Computational notes on a nanobody directed at a helix-turn-helix transcriptional regulator

The target was a helix-turn-helix transcriptional regulator from Actinomycetes, and the sequence used may be one domain of it: MPQPKTPPDPRLLAIGLQIRRIREELGYSLEHLADRSGLSFRGLIYIEHGKRNPSVLTLLDIAKGLAVEPGQLLSSVGEDENGKPETP
The starting binder was a nanobody (VHH) of 125 residues: QVQLVESGGGLVQTGGSLRLSCAASGRTSGITAMGWFRQAPGKEREFVSSIIWLVGKTFYANSVKGRFTISRDNAKNTVYLQMNSLKAEDTAVYYCAAREKPGPGPLPEEDVDYWGQGTQVTVSS

Residues are numbered sequentially along each chain, so the nanobody numbers follow no antibody scheme. All structures and binding effects described here were predicted in silico; none was measured.

The site on the target combines helical residues (R21, I22, E24, E25, L26, L66 and Q72) with loop residues (G27, Y28, A67 and V68). It offers a greasy patch around I22, L26 and V68, bordered by the acidic E25, the basic R21 and the polar Q72. In the starting model, CDR2 of the binder did most of the work. Binder L54 lay against target R21 and E25, and binder V55 against target I22, L26 and V68; the backbones of both hydrogen-bonded to target E25 and Q72. Binder I52 (CDR2) and T32 (CDR1) also rested on E25, and G103 (CDR3) joined its backbone to that of E25. Each candidate below was built on the running best, meaning the best design up to that point.

The first candidate carried T32->S + V55->L + P104->W, touching CDR1, CDR2 and CDR3 in turn. The T32->S + V55->L + P104->W variant of the binder was predicted to engage the target much less strongly than the running best did, so the start was retained. T32 had rested on target E25, V55 had filled the greasy patch, and P104 had only grazed target L26 and Y28. The model could not place the variant reliably, so no new contacts can be read. Leucine is larger than valine and may have been crowded at 55, but the three swaps were not separated.

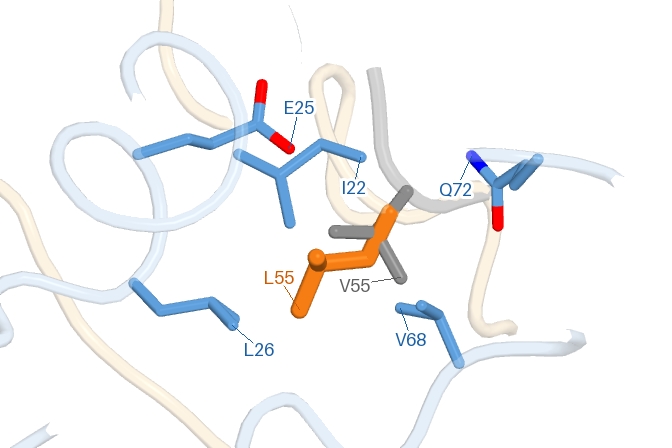
Figure 1. Close-up of V55->L laid onto the earlier design's pose, with the old side chain in gray, the new one in orange and target residues I22, E25, L26, V68 and Q72 in blue. Only one of the repeated predictions is pictured each time, with dashes for its possible hydrogen bonds; a bond that most other predictions lack is treated as absent in the text.

The next candidate combined L54->V in CDR2 with P102->S in CDR3. The interaction made by the L54->V + P102->S variant was predicted to lose a great deal of strength against the running best, which stayed in place. L54 had covered target R21 and E25, while P102 had made only light contact with target residues E24 to G27. No trustworthy placement emerged for either new residue. Valine is shorter than leucine and may have covered less of the target, though the serine could also have contributed.

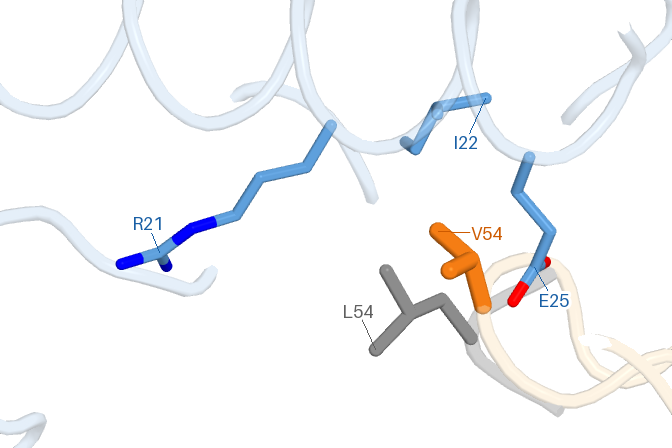
Figure 2. Close-up of L54->V laid onto the earlier design's pose, with target residues R21, I22 and E25.

Another candidate joined T32->A in CDR1 to I52->Y + V55->D in CDR2. Next to the running best, the T32->A + I52->Y + V55->D variant was predicted to bind the target far worse, and it was set aside. T32 and I52 had both leaned on target E25, and V55 had sat on the greasy patch. The predicted complex was too uncertain to show what replaced them. A charged aspartate suits neither that patch nor the neighboring acidic E25, which is a plausible part of the loss.

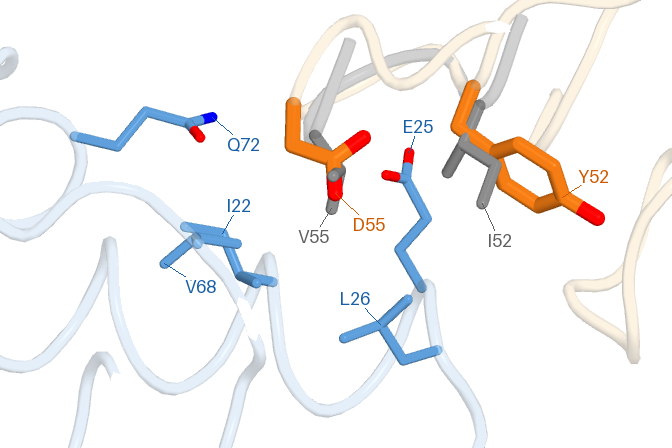
Figure 3. Close-up of V55->D and I52->Y laid onto the earlier design's pose, with target residues I22, E25, L26, V68 and Q72.

I52->Y was then paired with L54->N, both in CDR2. The I52->Y + L54->N variant of the binder was predicted to engage the target much less strongly than the running best did, and the start was kept once more. I52 had contributed contact with target E25, and L54 had added contact with R21 and E25 as well as its backbone hydrogen bonds. The model gave no dependable arrangement for the new pair. Asparagine is polar and gives up leucine's greasy surface, a possible cause, but the tyrosine was not tested separately.

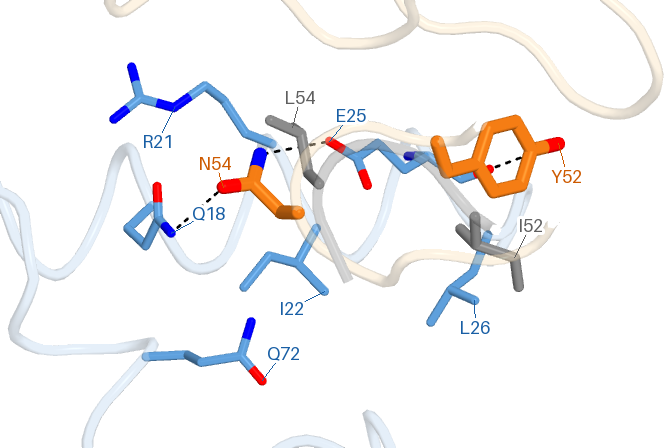
Figure 4. Close-up of L54->N and I52->Y, with target residues Q18, R21, I22, E25, L26 and Q72.

The following candidate changed two neighbors in CDR2, L54->V + V55->R. The interaction made by the L54->V + V55->R variant was predicted to lose much of its strength against the running best, and neither swap was carried forward. Together the original residues had covered target R21, I22, E25, L26 and V68, with backbone hydrogen bonds to E25 and Q72. The variant's pose was not reliable enough to say which of these survived. Arginine is long and charged, so it was probably a poor match for the greasy patch that V55 had occupied.

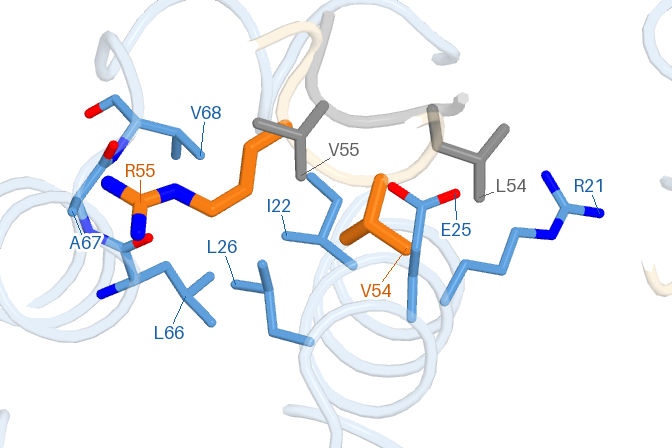
Figure 5. Close-up of V55->R and L54->V laid onto the earlier design's pose, with target residues R21, I22, E25, L26, L66, A67 and V68.

A single swap came next, V55->A in CDR2. Next to the running best, the V55->A variant was predicted to bind the target better, and it became the new running best. Valine's side chain had touched target I22, L26 and V68. Alanine gave up those contacts but kept the backbone hydrogen bonds to target E25 and Q72. As the only change, this swap can take the credit. The smaller side chain may have relieved crowding while leaving the backbone bonds intact.

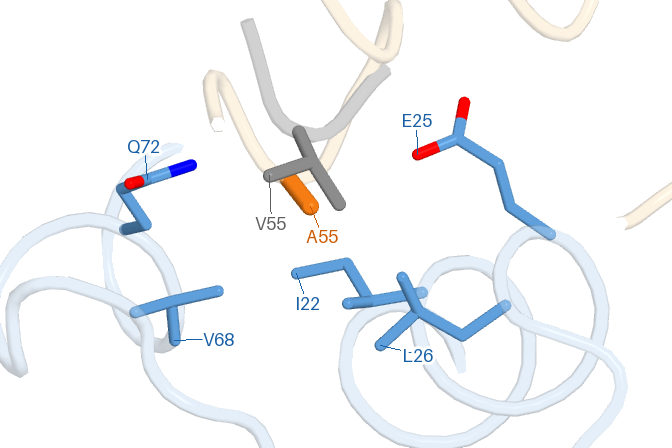
Figure 6. Close-up of V55->A, with target residues I22, E25, L26, V68 and Q72.

On that A55 background, G56->H in CDR2 was combined with G103->Y in CDR3. The G56->H + G103->Y variant of the binder was predicted to engage the target less strongly than the running best did, so A55 alone was retained. H56 lay against target Q72, which G56 had barely reached, and Y103 kept the backbone bond to target E25. Binder P102 also gained contact with E25. However, the backbone of L54 lost its hydrogen bond to Q72, which may have outweighed the gains.

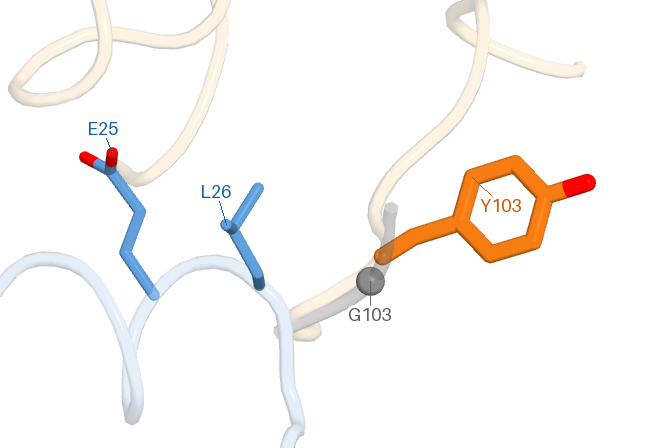
Figure 7. Close-up of G103->Y, with target residues E25 and L26.

Three consecutive CDR2 positions were altered in the next candidate, W53->R + L54->Y + A55->L. The interaction made by the W53->R + L54->Y + A55->L variant was predicted to lose a great deal of strength against the running best, which was unchanged. W53 had made only slight contact with target E25, L54 had covered R21 and E25, and A55 had bonded through its backbone to E25 and Q72. None of the new residues could be positioned with confidence. Leucine restored bulk at 55, which may have hurt, but the other two swaps cloud the matter.

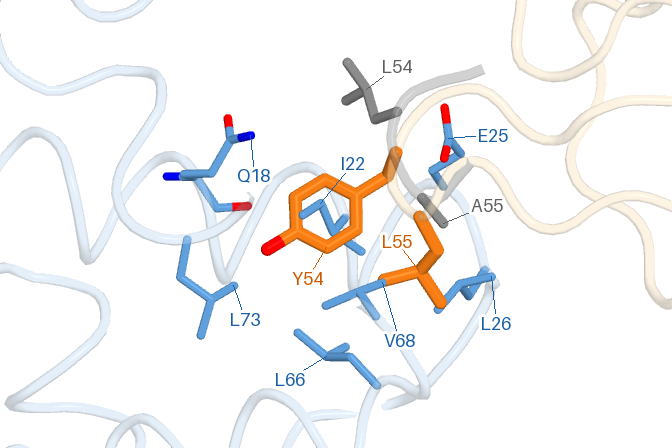
Figure 8. Close-up of L54->Y and A55->L laid onto the earlier design's pose, with target residues Q18, I22, E25, L26, L66, V68 and L73.

A further CDR2 candidate carried W53->L + A55->I. Next to the running best, the W53->L + A55->I variant was predicted to bind the target far worse, and it was dropped. Before the change, W53 touched target E25 lightly and A55 held its two backbone hydrogen bonds to E25 and Q72. What became of these is unclear, since the modelled pose was unreliable. Isoleucine is bulkier than alanine and may not have fitted, although the loss of the tryptophan could have mattered too.

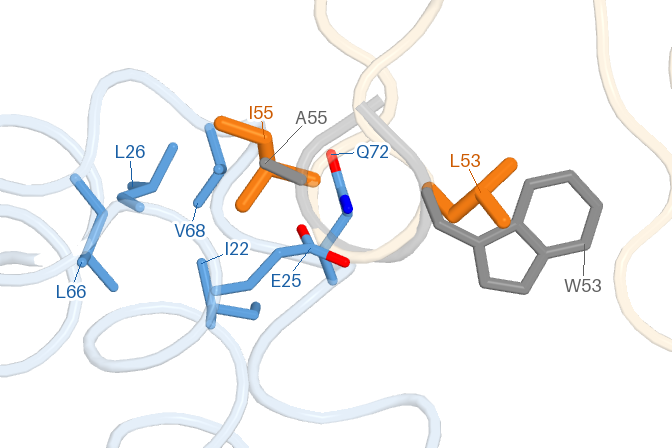
Figure 9. Close-up of A55->I and W53->L laid onto the earlier design's pose, with target residues I22, E25, L26, L66, V68 and Q72.

The next set was W53->I + G56->E in CDR2 with P104->L in CDR3. The W53->I + G56->E + P104->L variant of the binder was predicted to engage the target much less strongly than the running best did, leaving that design in place. By this stage P104 rested on target L26 and Y28, whereas W53 and G56 only brushed E25 and Q72. The model offered no firm placement for the replacements. Leucine lacks proline's rigid ring and may have held the loop less well, but the contacts do not show which swap was responsible.

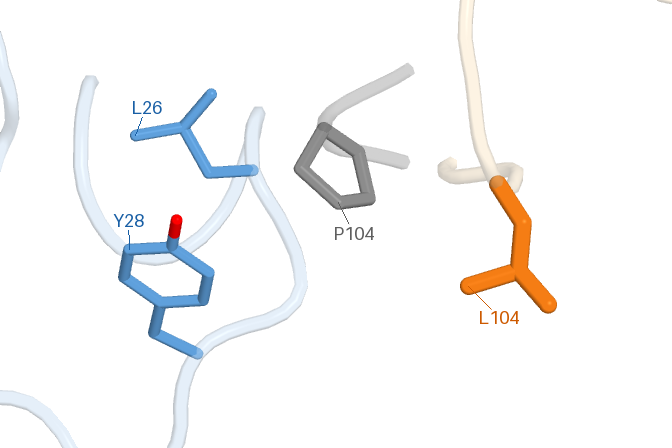
Figure 10. Close-up of P104->L laid onto the earlier design's pose, with target residues L26 and Y28.

L54->V was then tried with P104->G, one change in CDR2 and one in CDR3. The interaction made by the L54->V + P104->G variant was predicted to lose much of its strength against the running best, and both swaps were discarded. Here the pose could be read. V54 kept the backbone hydrogen bonds to target E25 and Q72 but exchanged contact with R21 for contact with I22. G104 retained only a faint touch on L26, and binder I52 lost its contact with L26. Both new residues are smaller, so reduced coverage of the target is a likely reason.

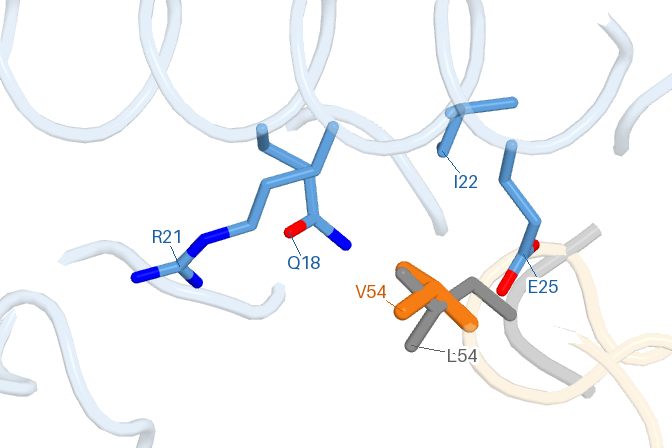
Figure 11. Close-up of L54->V, with target residues Q18, R21, I22 and E25.

The candidate after that carried K57->R in CDR2 and G103->S in CDR3. Next to the running best, the K57->R + G103->S variant was predicted to bind the target better, and both swaps joined A55 in the new running best. K57 had only skimmed target L26 and A67, whereas the side chain of R57 hydrogen-bonded to the backbone of target L66. S103 preserved the backbone bond to target E25, and P102 came to rest on E25. The new arginine bond is a reasonable explanation, but the two swaps were not tested apart.

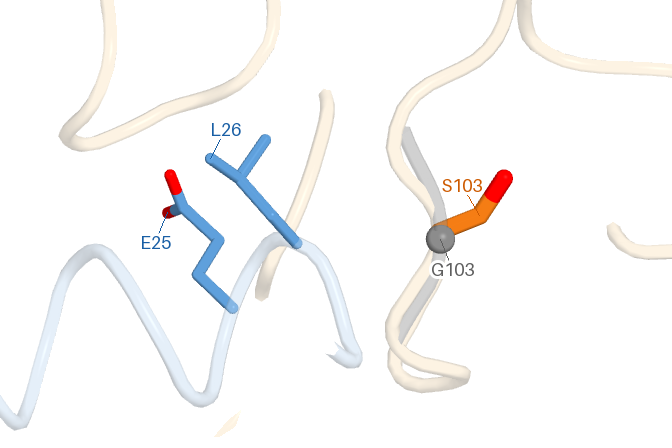
Figure 12. Close-up of G103->S, with target residues E25 and L26.

Two CDR2 neighbors changed next, L54->P + A55->L. The L54->P + A55->L variant of the binder was predicted to engage the target much less strongly than the running best did, and it was not adopted. L54 had covered target R21 and E25 and bonded through its backbone to E25 and Q72, while A55 bonded through its backbone to E25. No credible pose was obtained for the variant. Proline restricts the backbone, on which these hydrogen bonds depend, but the larger residue at 55 may also have been at fault.

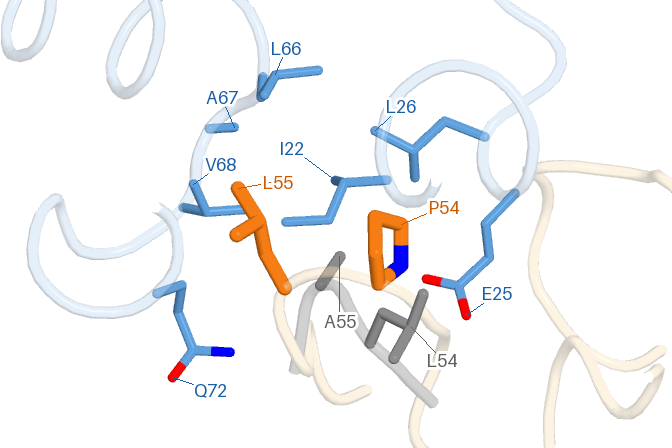
Figure 13. Close-up of L54->P and A55->L laid onto the earlier design's pose, with target residues I22, E25, L26, L66, A67, V68 and Q72.

L54->S in CDR2 was next combined with two CDR3 swaps, S103->G + E109->L. The interaction made by the L54->S + S103->G + E109->L variant was predicted to lose a great deal of strength against the running best, which was kept. S54 still touched target R21, held the backbone bonds to E25 and Q72, and added a side-chain hydrogen bond to E25. R57 gained a bond to the backbone of A67, but P102 left E25. G103 kept its backbone bond, and position 109 had no steady contact before or after. Serine's small, polar side chain may not have replaced leucine's greasy surface.

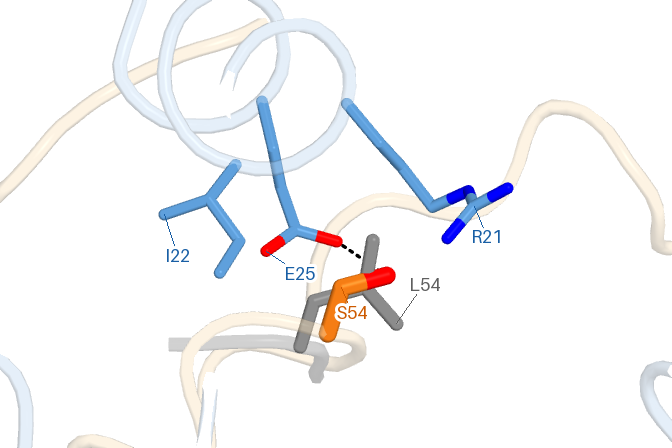
Figure 14. Close-up of L54->S, with target residues R21, I22 and E25.

L54->I in CDR2 was then joined to S103->D in CDR3. Next to the running best, the L54->I + S103->D variant was predicted to bind the target worse, so L54 and S103 stayed. I54 kept leucine's contacts with target R21 and E25, added I22, and held both backbone bonds; D103 likewise kept its backbone bond to E25. The contacts therefore do not account for the drop. One possibility is repulsion between the acidic D103 and the acidic E25.

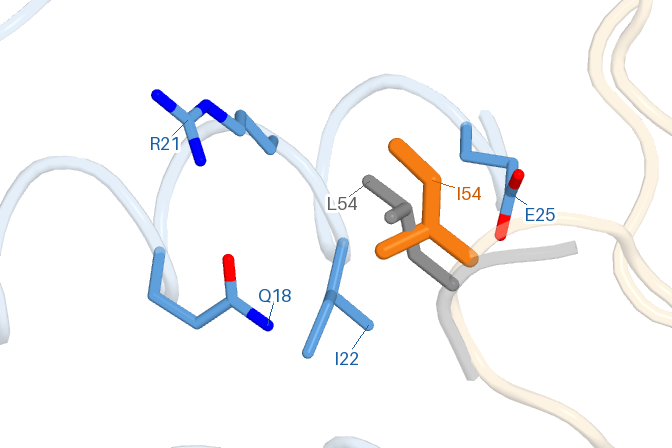
Figure 15. Close-up of L54->I, with target residues Q18, R21, I22 and E25.

The next candidate placed G56->L in CDR2 alongside E109->L + D113->A in CDR3. The G56->L + E109->L + D113->A variant of the binder was predicted to engage the target more strongly than the running best did, and all three swaps were carried forward. G56 had made no steady contact, whereas L56 lay against target Q72. Positions 109 and 113 touched nothing steadily before or after, and P102 lost its contact with E25. The added surface on Q72 may have helped, but H56 had made the same contact in a weaker candidate, and the three swaps were not separated.

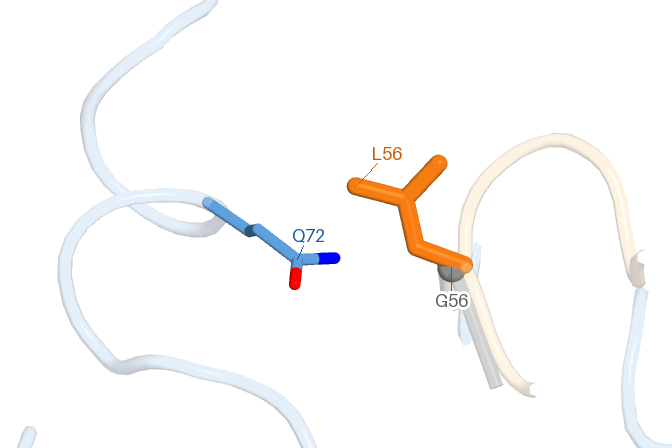
Figure 16. Close-up of G56->L, with target residue Q72.

That candidate was the overall best, predicted with confidence to bind far better than the start. It differs from the start by V55->A + G56->L + K57->R + G103->S + E109->L + D113->A: QVQLVESGGGLVQTGGSLRLSCAASGRTSGITAMGWFRQAPGKEREFVSSIIWLALRTFYANSVKGRFTISRDNAKNTVYLQMNSLKAEDTAVYYCAAREKPSPGPLPLEDVAYWGQGTQVTVSS

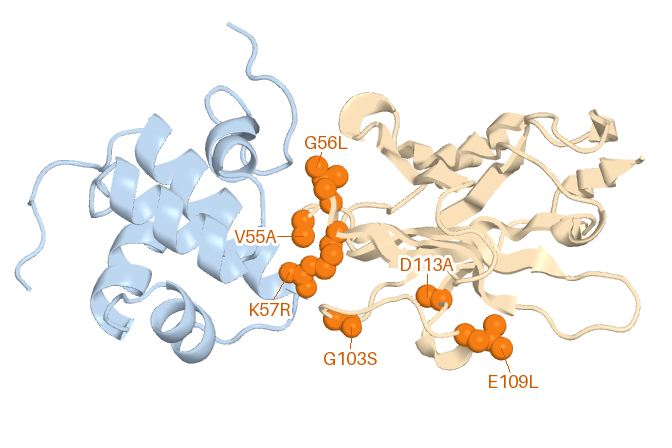
Figure 17. The whole final complex, with the target in pale blue, the binder in pale orange and the side chains that differ from the start as orange spheres.

Taken together, the predictions favor a binder that meets this target mainly through CDR2, centered on target E25 and Q72. At position 54 they favor leucine, which covers R21 and E25 while its backbone bonds to E25 and Q72. Valine, asparagine, tyrosine, proline, serine and isoleucine all fell short there, though always alongside other swaps. At 55 they favor a small residue: alanine alone improved the prediction, while leucine, isoleucine, aspartate and arginine appeared only in losing combinations. Arginine at 57, bonding to the backbone of L66, and leucine at 56, lying against Q72, both belong to the best design, but neither was tested alone.

In CDR3, position 103 works through its backbone bond to E25. That bond survived every residue modelled there, so it does not explain their ranking; serine is favored, while tyrosine and aspartate came with weaker predictions. Proline at 104, resting on L26 and Y28, is best kept, since tryptophan, leucine and glycine all arrived in failing sets. The same caution covers T32, I52 and W53, whose replacements never appeared in an improved candidate but were never isolated. The gains at 109 and 113, if any, cannot be explained by contacts. Above all, the predictions advise against bulk or charge at 55 and against disturbing the CDR2 backbone that holds E25 and Q72.